A tryptophan on one of its helices marks the binding site of the target, a BldC family transcriptional regulator from Actinomycetota. The binder is a nanobody, numbered sequentially along its chain rather than by an antibody convention. All structures and effects on binding are a prediction model's estimates, presumably reasonable but not measured.

Target sequence: MTNPEPHTPIVTNDPRPADPDDDKLLTPGEVATMFRVSPKTVTRWHQTGKISAIRTPGGHRRFRAKEIKQLLGDA

Starting nanobody: QVQLVESGGGVVQPGRSLRLSCAASGFTGLITVMGWYRQAPGKQRELVARIIIVMGRTNYADSVKGRFTISRDNSKNTMYLQMNSLKPEDTAVYYCAAEVLDEDLTHSDYWGQGTQVTVSS

The starting design, which cannot be placed on the target with confidence, is the first running best. Every replacement is in the nanobody, and target residues are always identified as such.

## Step 1: H107Y

H107, in CDR3, has no assignable contacts in the starting design. With H107Y, predicted binding goes down, and the start remains the running best. The variant is not reliably placed either, so contacts cannot explain the cost of the larger ring.

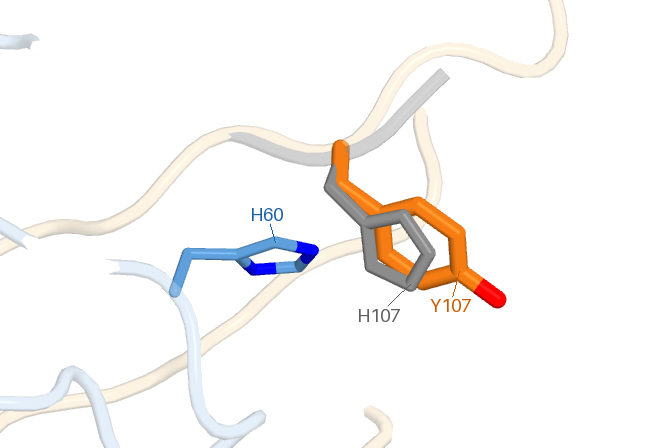
H107Y near target H60, with the old binder laid onto the new pose; the old side chain is gray, the new one orange and target residues blue. Here and below, any dashes link polar atoms that lie close in one sampled model; the text counts only contacts that most of the models share.

## Step 2: T32L and D109L

Leucines replace T32 in CDR1 and D109 in CDR3, neither of which has a defined partner. The computed effect on binding is about neutral, and the pair is not kept. Adding hydrophobic surface at these two positions leaves the binding mode unresolved.

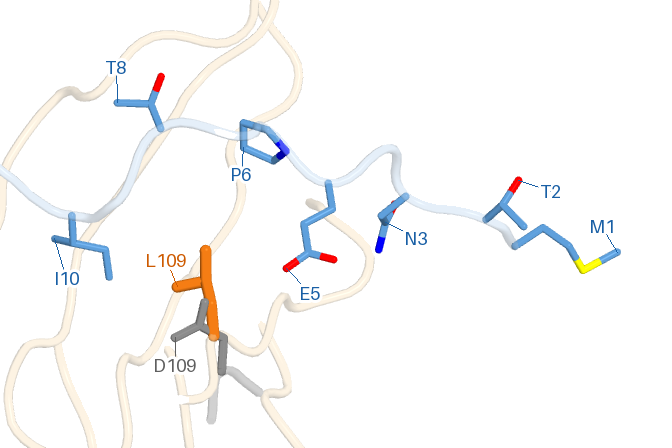
D109L with target N3, E5, P6, T8 and I10.

## Step 3: R57W

R57, in CDR2, likewise has no established contacts. R57W is a predicted gain for binding and becomes the running best. The nanobody now takes a defined position, with W57 lying against target R16, K69 and D74. The indole may offer the long arginine and lysine side chains a broad surface without repelling their positive charges.

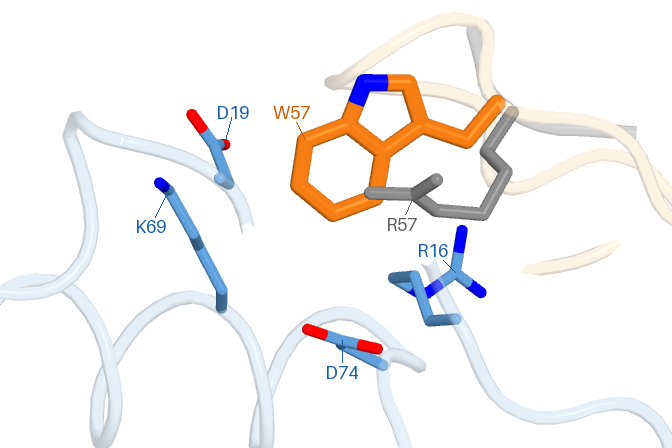
R57W with target R16, D19, K69 and D74.

## Step 4: T32Q

T32 rests against target L72 in the running best. Computed against that design, T32Q is strongly negative for binding and is dropped. The complex loses its defined arrangement, perhaps because a long polar amide fits poorly beside a leucine that accommodates compact threonine.

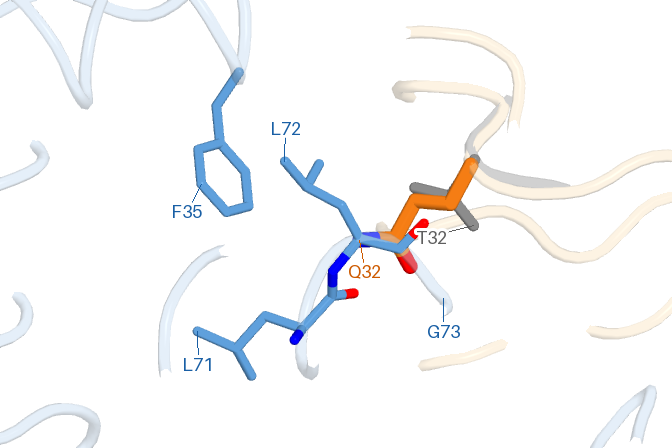
T32Q laid onto the earlier design's pose, with target F35, L71, L72 and G73.

## Step 5: R50Y

R50, in CDR2, contacts target I10 and hydrogen bonds to the backbone of target G73. The R50Y variant is predicted to perform far worse than the running best and is set aside. No reliable placement remains. A rigid phenol probably cannot reproduce the way flexible arginine lies along one residue while donating a hydrogen bond to another.

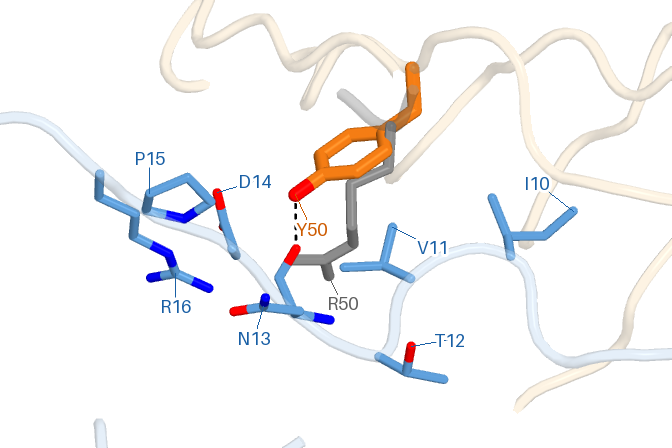
R50Y with the target stretch from I10 to R16.

## Step 6: V33L and W57Y

V33, in CDR1, grazes target L72 and G73, while W57 covers target R16, K69 and D74. For the variant with V33L and W57Y, modelled affinity declines sharply, so the running best stands. The binding mode becomes uncertain. Leucine may crowd CDR1, or the smaller ring may cover too little surface, but the two effects cannot be separated.

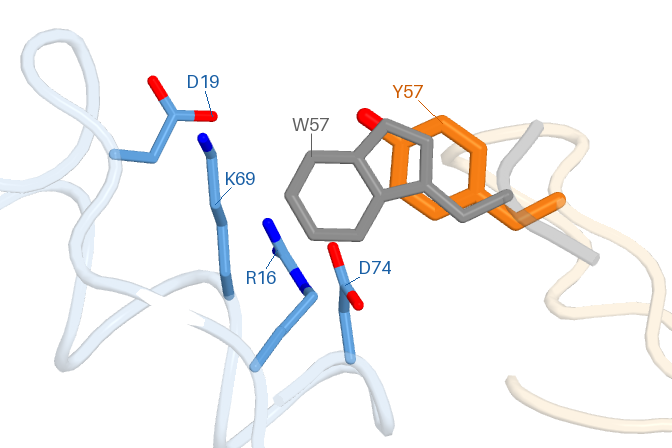
W57Y with target R16, D19, K69 and D74.

## Step 7: W57R and D109S

W57 lies against target R16, K69 and D74. D109 contacts and hydrogen bonds to target H7, bonds to the backbone of target T8, and pairs backbone to backbone with target E5. With W57R and D109S, predicted binding goes up, and both are carried forward.

R57 forms a salt bridge with target D74, though it also sits against the like-charged target R16, and nanobody M55 gains contact with target D74. S109 only brushes target H7 and P9. Because W57R restores the original residue, this design differs from the start by D109S alone, which therefore accounts for its advantage over the start. The contacts do not explain why serine helps, and arginine and tryptophan are not compared with serine present.

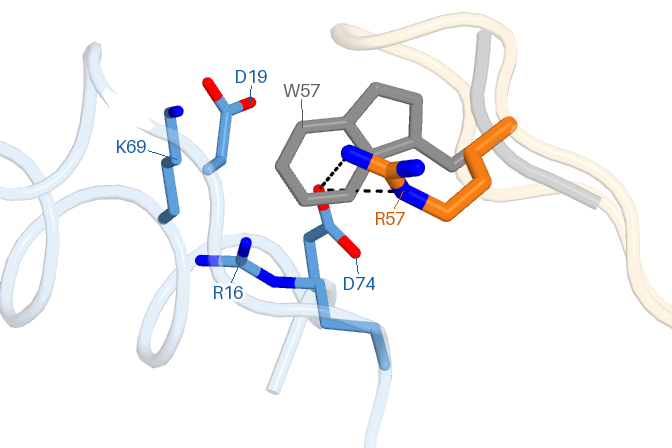
W57R with target R16, D19, K69 and D74.

## Step 8: T32V and I52G

T32 meets target L72, and I52 in CDR2 rests on target G73 and D74. The modelled effect of T32V with I52G on binding is detrimental, and neither is retained. V32 keeps the contact with target L72, whereas G52 merely skims target A75. Losing the isoleucine's packing is a plausible cause, although valine may contribute.

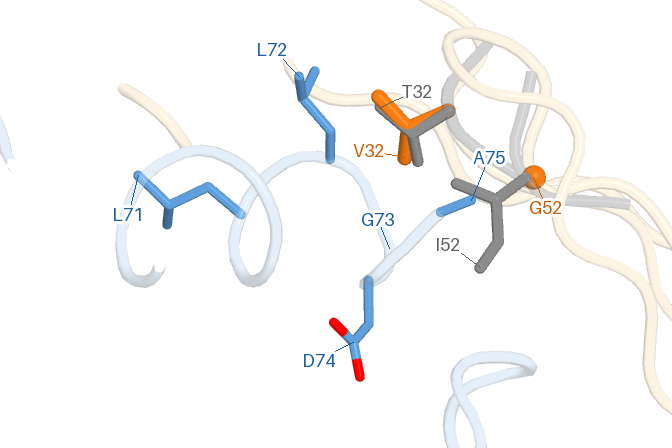
T32V and I52G with target L71, L72, G73, D74 and A75.

## Step 9: L30F and T32V

L30, in CDR1, sits against target F35 and R36, and T32 against target L72. L30F with T32V is a predicted loss for binding, leaving the running best unchanged. F30 holds target R36 but loses target F35, V32 still meets target L72, and nanobody V33 no longer packs against target G73. The bulky ring may shift CDR1, but T32V, shared with step 8, could be responsible in both cases.

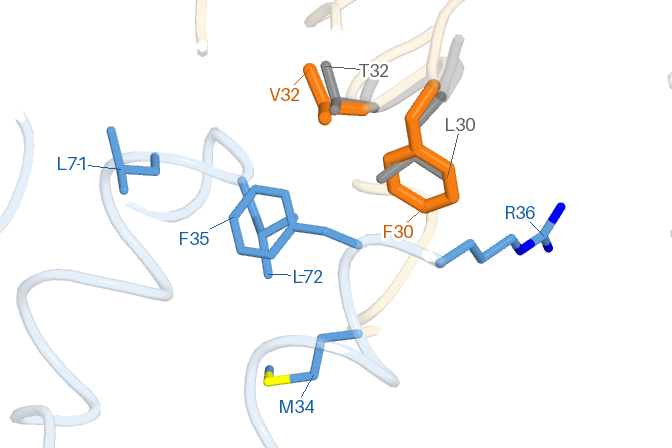
L30F and T32V with target M34, F35, R36, L71 and L72.

## Step 10: E99I and L105P

In CDR3, E99 touches target I10 and hydrogen bonds to its backbone, while L105 lies against target F35 and W45, the site's tryptophan. Computed against the running best, E99I with L105P is strongly negative for binding and is discarded. No dependable complex emerges. Isoleucine cannot make a side-chain hydrogen bond, and proline shortens the side chain and constrains the loop, so either could be at fault.

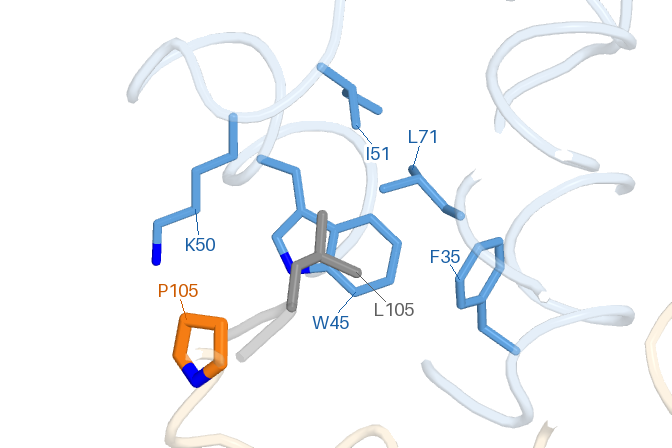
L105P laid onto the earlier design's pose, with target F35, W45, K50, I51 and L71.

## Step 11: I52K and L105Y

I52 contacts target G73 and D74, and L105 contacts the target's aromatic pair, F35 and W45. In the prediction, the variant with I52K and L105Y performs far worse than the running best and is not adopted. Its position on the target is unresolved. Lysine could in principle pair with target D74, but burying its charge, or fitting tyrosine into a leucine's space, may be costly.

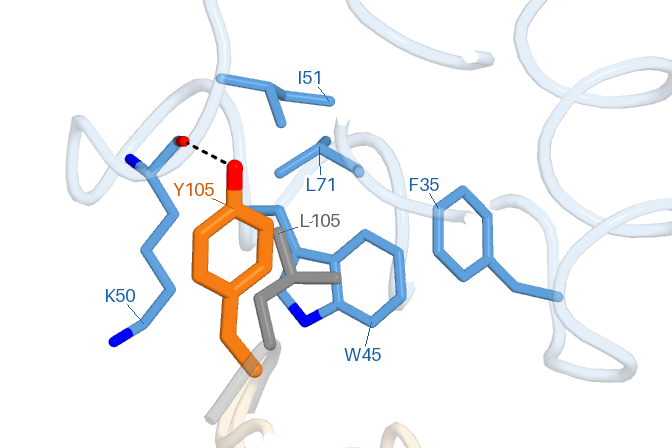
L105Y with target F35, W45, K50, I51 and L71.

## Step 12: L30V and G35R

L30 meets target F35 and R36, and nanobody G35 in CDR1 lightly touches target I10. For the variant with L30V and G35R, expected affinity declines, and the running best stays. Both new residues keep their predecessors' partners, but nanobody V33 loses its packing against target I10. This suggests an indirect disturbance of CDR1 by the shorter valine, the much larger arginine or both.

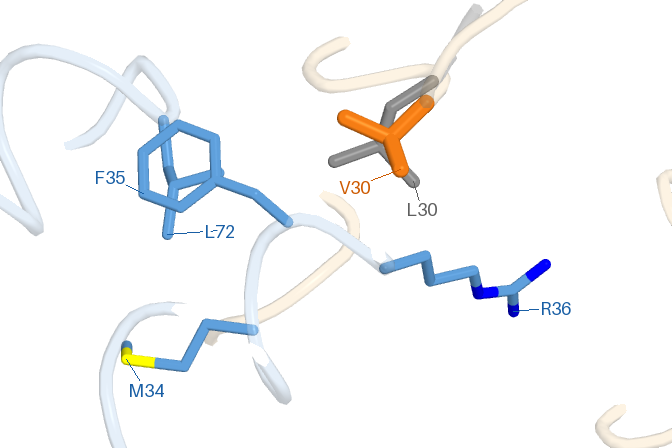
L30V with target M34, F35, R36 and L72.

## Step 13: L101F and L105H

L101 and L105 in CDR3 both lean on target F35, and L105 also reaches target W45. With L101F and L105H, predicted binding goes down steeply, and the pair is rejected. The nanobody can no longer be placed reliably. Flat rings may fit this aromatic patch less well than branched leucines, and histidine adds polarity, though neither replacement is tested alone.

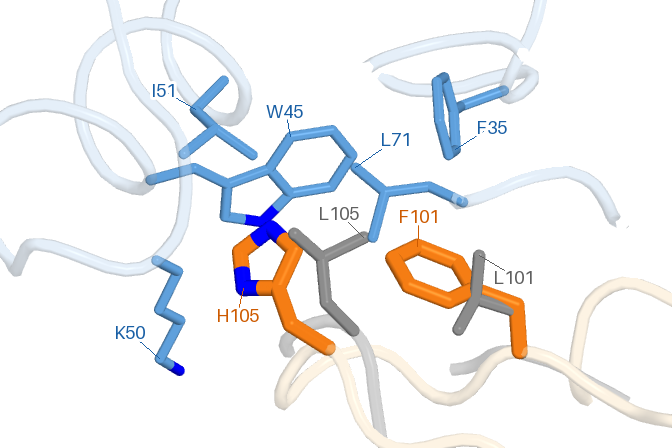
L101F and L105H laid onto the earlier design's pose, with target F35, W45, K50, I51 and L71.

## Step 14: M34D and H107R

Nanobody M34 in CDR1 makes marginal contact with target I10, as H107 does with target L71. The computed effect of M34D with H107R on binding is favorable, and this variant becomes the running best. D34 has no persistent target contact, while R107 hydrogen bonds to the backbone of target L71. Arginine's reach may suit an exposed carbonyl near the end of that helix, but an indirect contribution from D34 cannot be excluded.

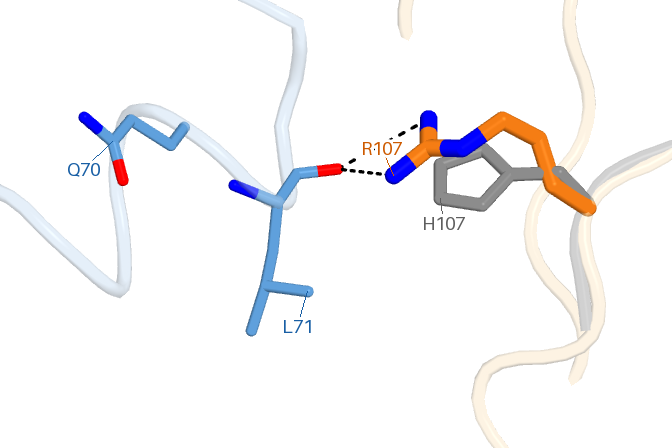
H107R with target Q70 and L71.

## Step 15: V33F

V33 rests against target I10. V33F is a large predicted loss for binding and is not kept. The variant has no well-defined binding mode. The position probably has little spare room, which is consistent with the result for the pair containing V33L in step 6.

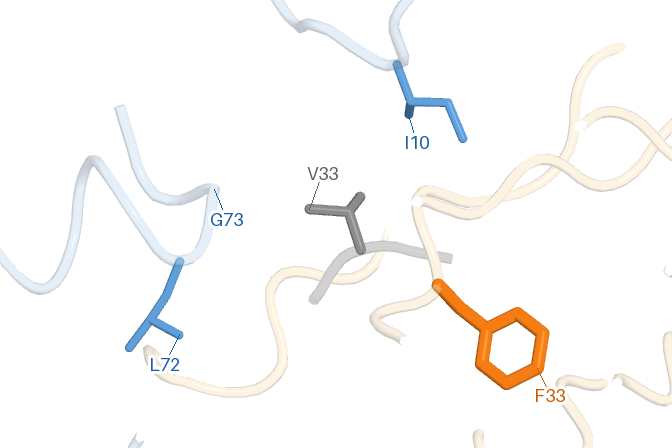
V33F laid onto the earlier design's pose, with target I10, L72 and G73.

## Step 16: L105V and Y110L

L105 contacts target F35 and W45, and Y110 in CDR3 grazes target P6. Computed against the running best, L105V with Y110L is strongly negative for binding and is dropped. No trustworthy placement results. Valine may be too short to span the two aromatic residues, although the loss of Y110 could also matter.

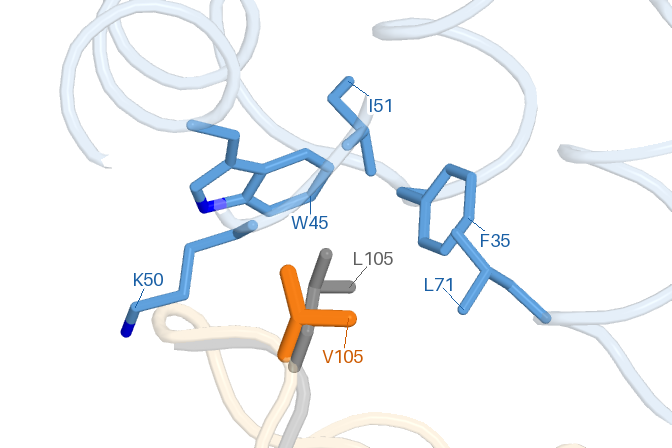
L105V with target F35, W45, K50, I51 and L71.

## The overall best and the target's preferences

The step 14 variant ranks highest, with far better predicted binding than the start and a moderately confident interface. It differs from the start by M34D, H107R and D109S.

Final nanobody: QVQLVESGGGVVQPGRSLRLSCAASGFTGLITVDGWYRQAPGKQRELVARIIIVMGRTNYADSVKGRFTISRDNSKNTMYLQMNSLKPEDTAVYYCAAEVLDEDLTRSSYWGQGTQVTVSS

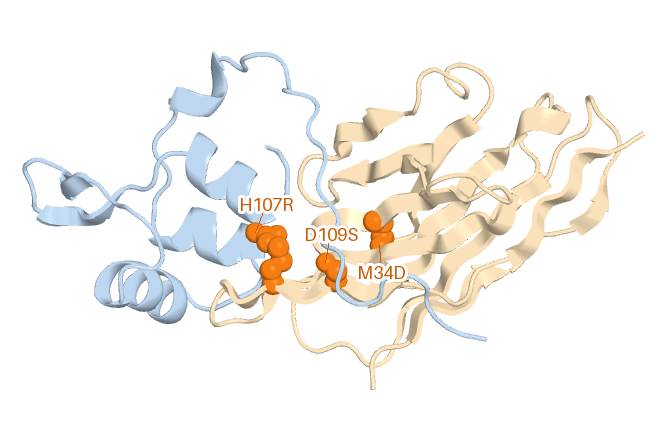
The whole final complex, with the target pale blue, the binder pale orange and side chains that differ from the start as orange spheres.

The predictions favor a hydrophobic interface of closely sized side chains. Leucines at nanobody positions 30, 101 and 105 gather around target F35, with L105 extending to target W45. Nanobody V33, A97, E99 and framework Y37 surround target I10, and framework W111 meets target E5 and P6. Nanobody T32, V54 and M55 cover target L72, while I52 rests on target G73 and D74.

Polar contacts complete the modelled interface. Nanobody R57 forms a salt bridge with target D74, and nanobody D104 with target R44. R107 bonds to the backbone of target L71, and R50 now lies against target T12. At nanobody position 109, a small neutral serine is favored over aspartate.

The predictions most clearly disfavor glutamine at nanobody position 32 and aromatic rings in place of V33 or R50, each tested alone. Evidence from paired replacements also argues for keeping I52 and the three leucines, especially L105, since every variant that alters it has far weaker predicted binding.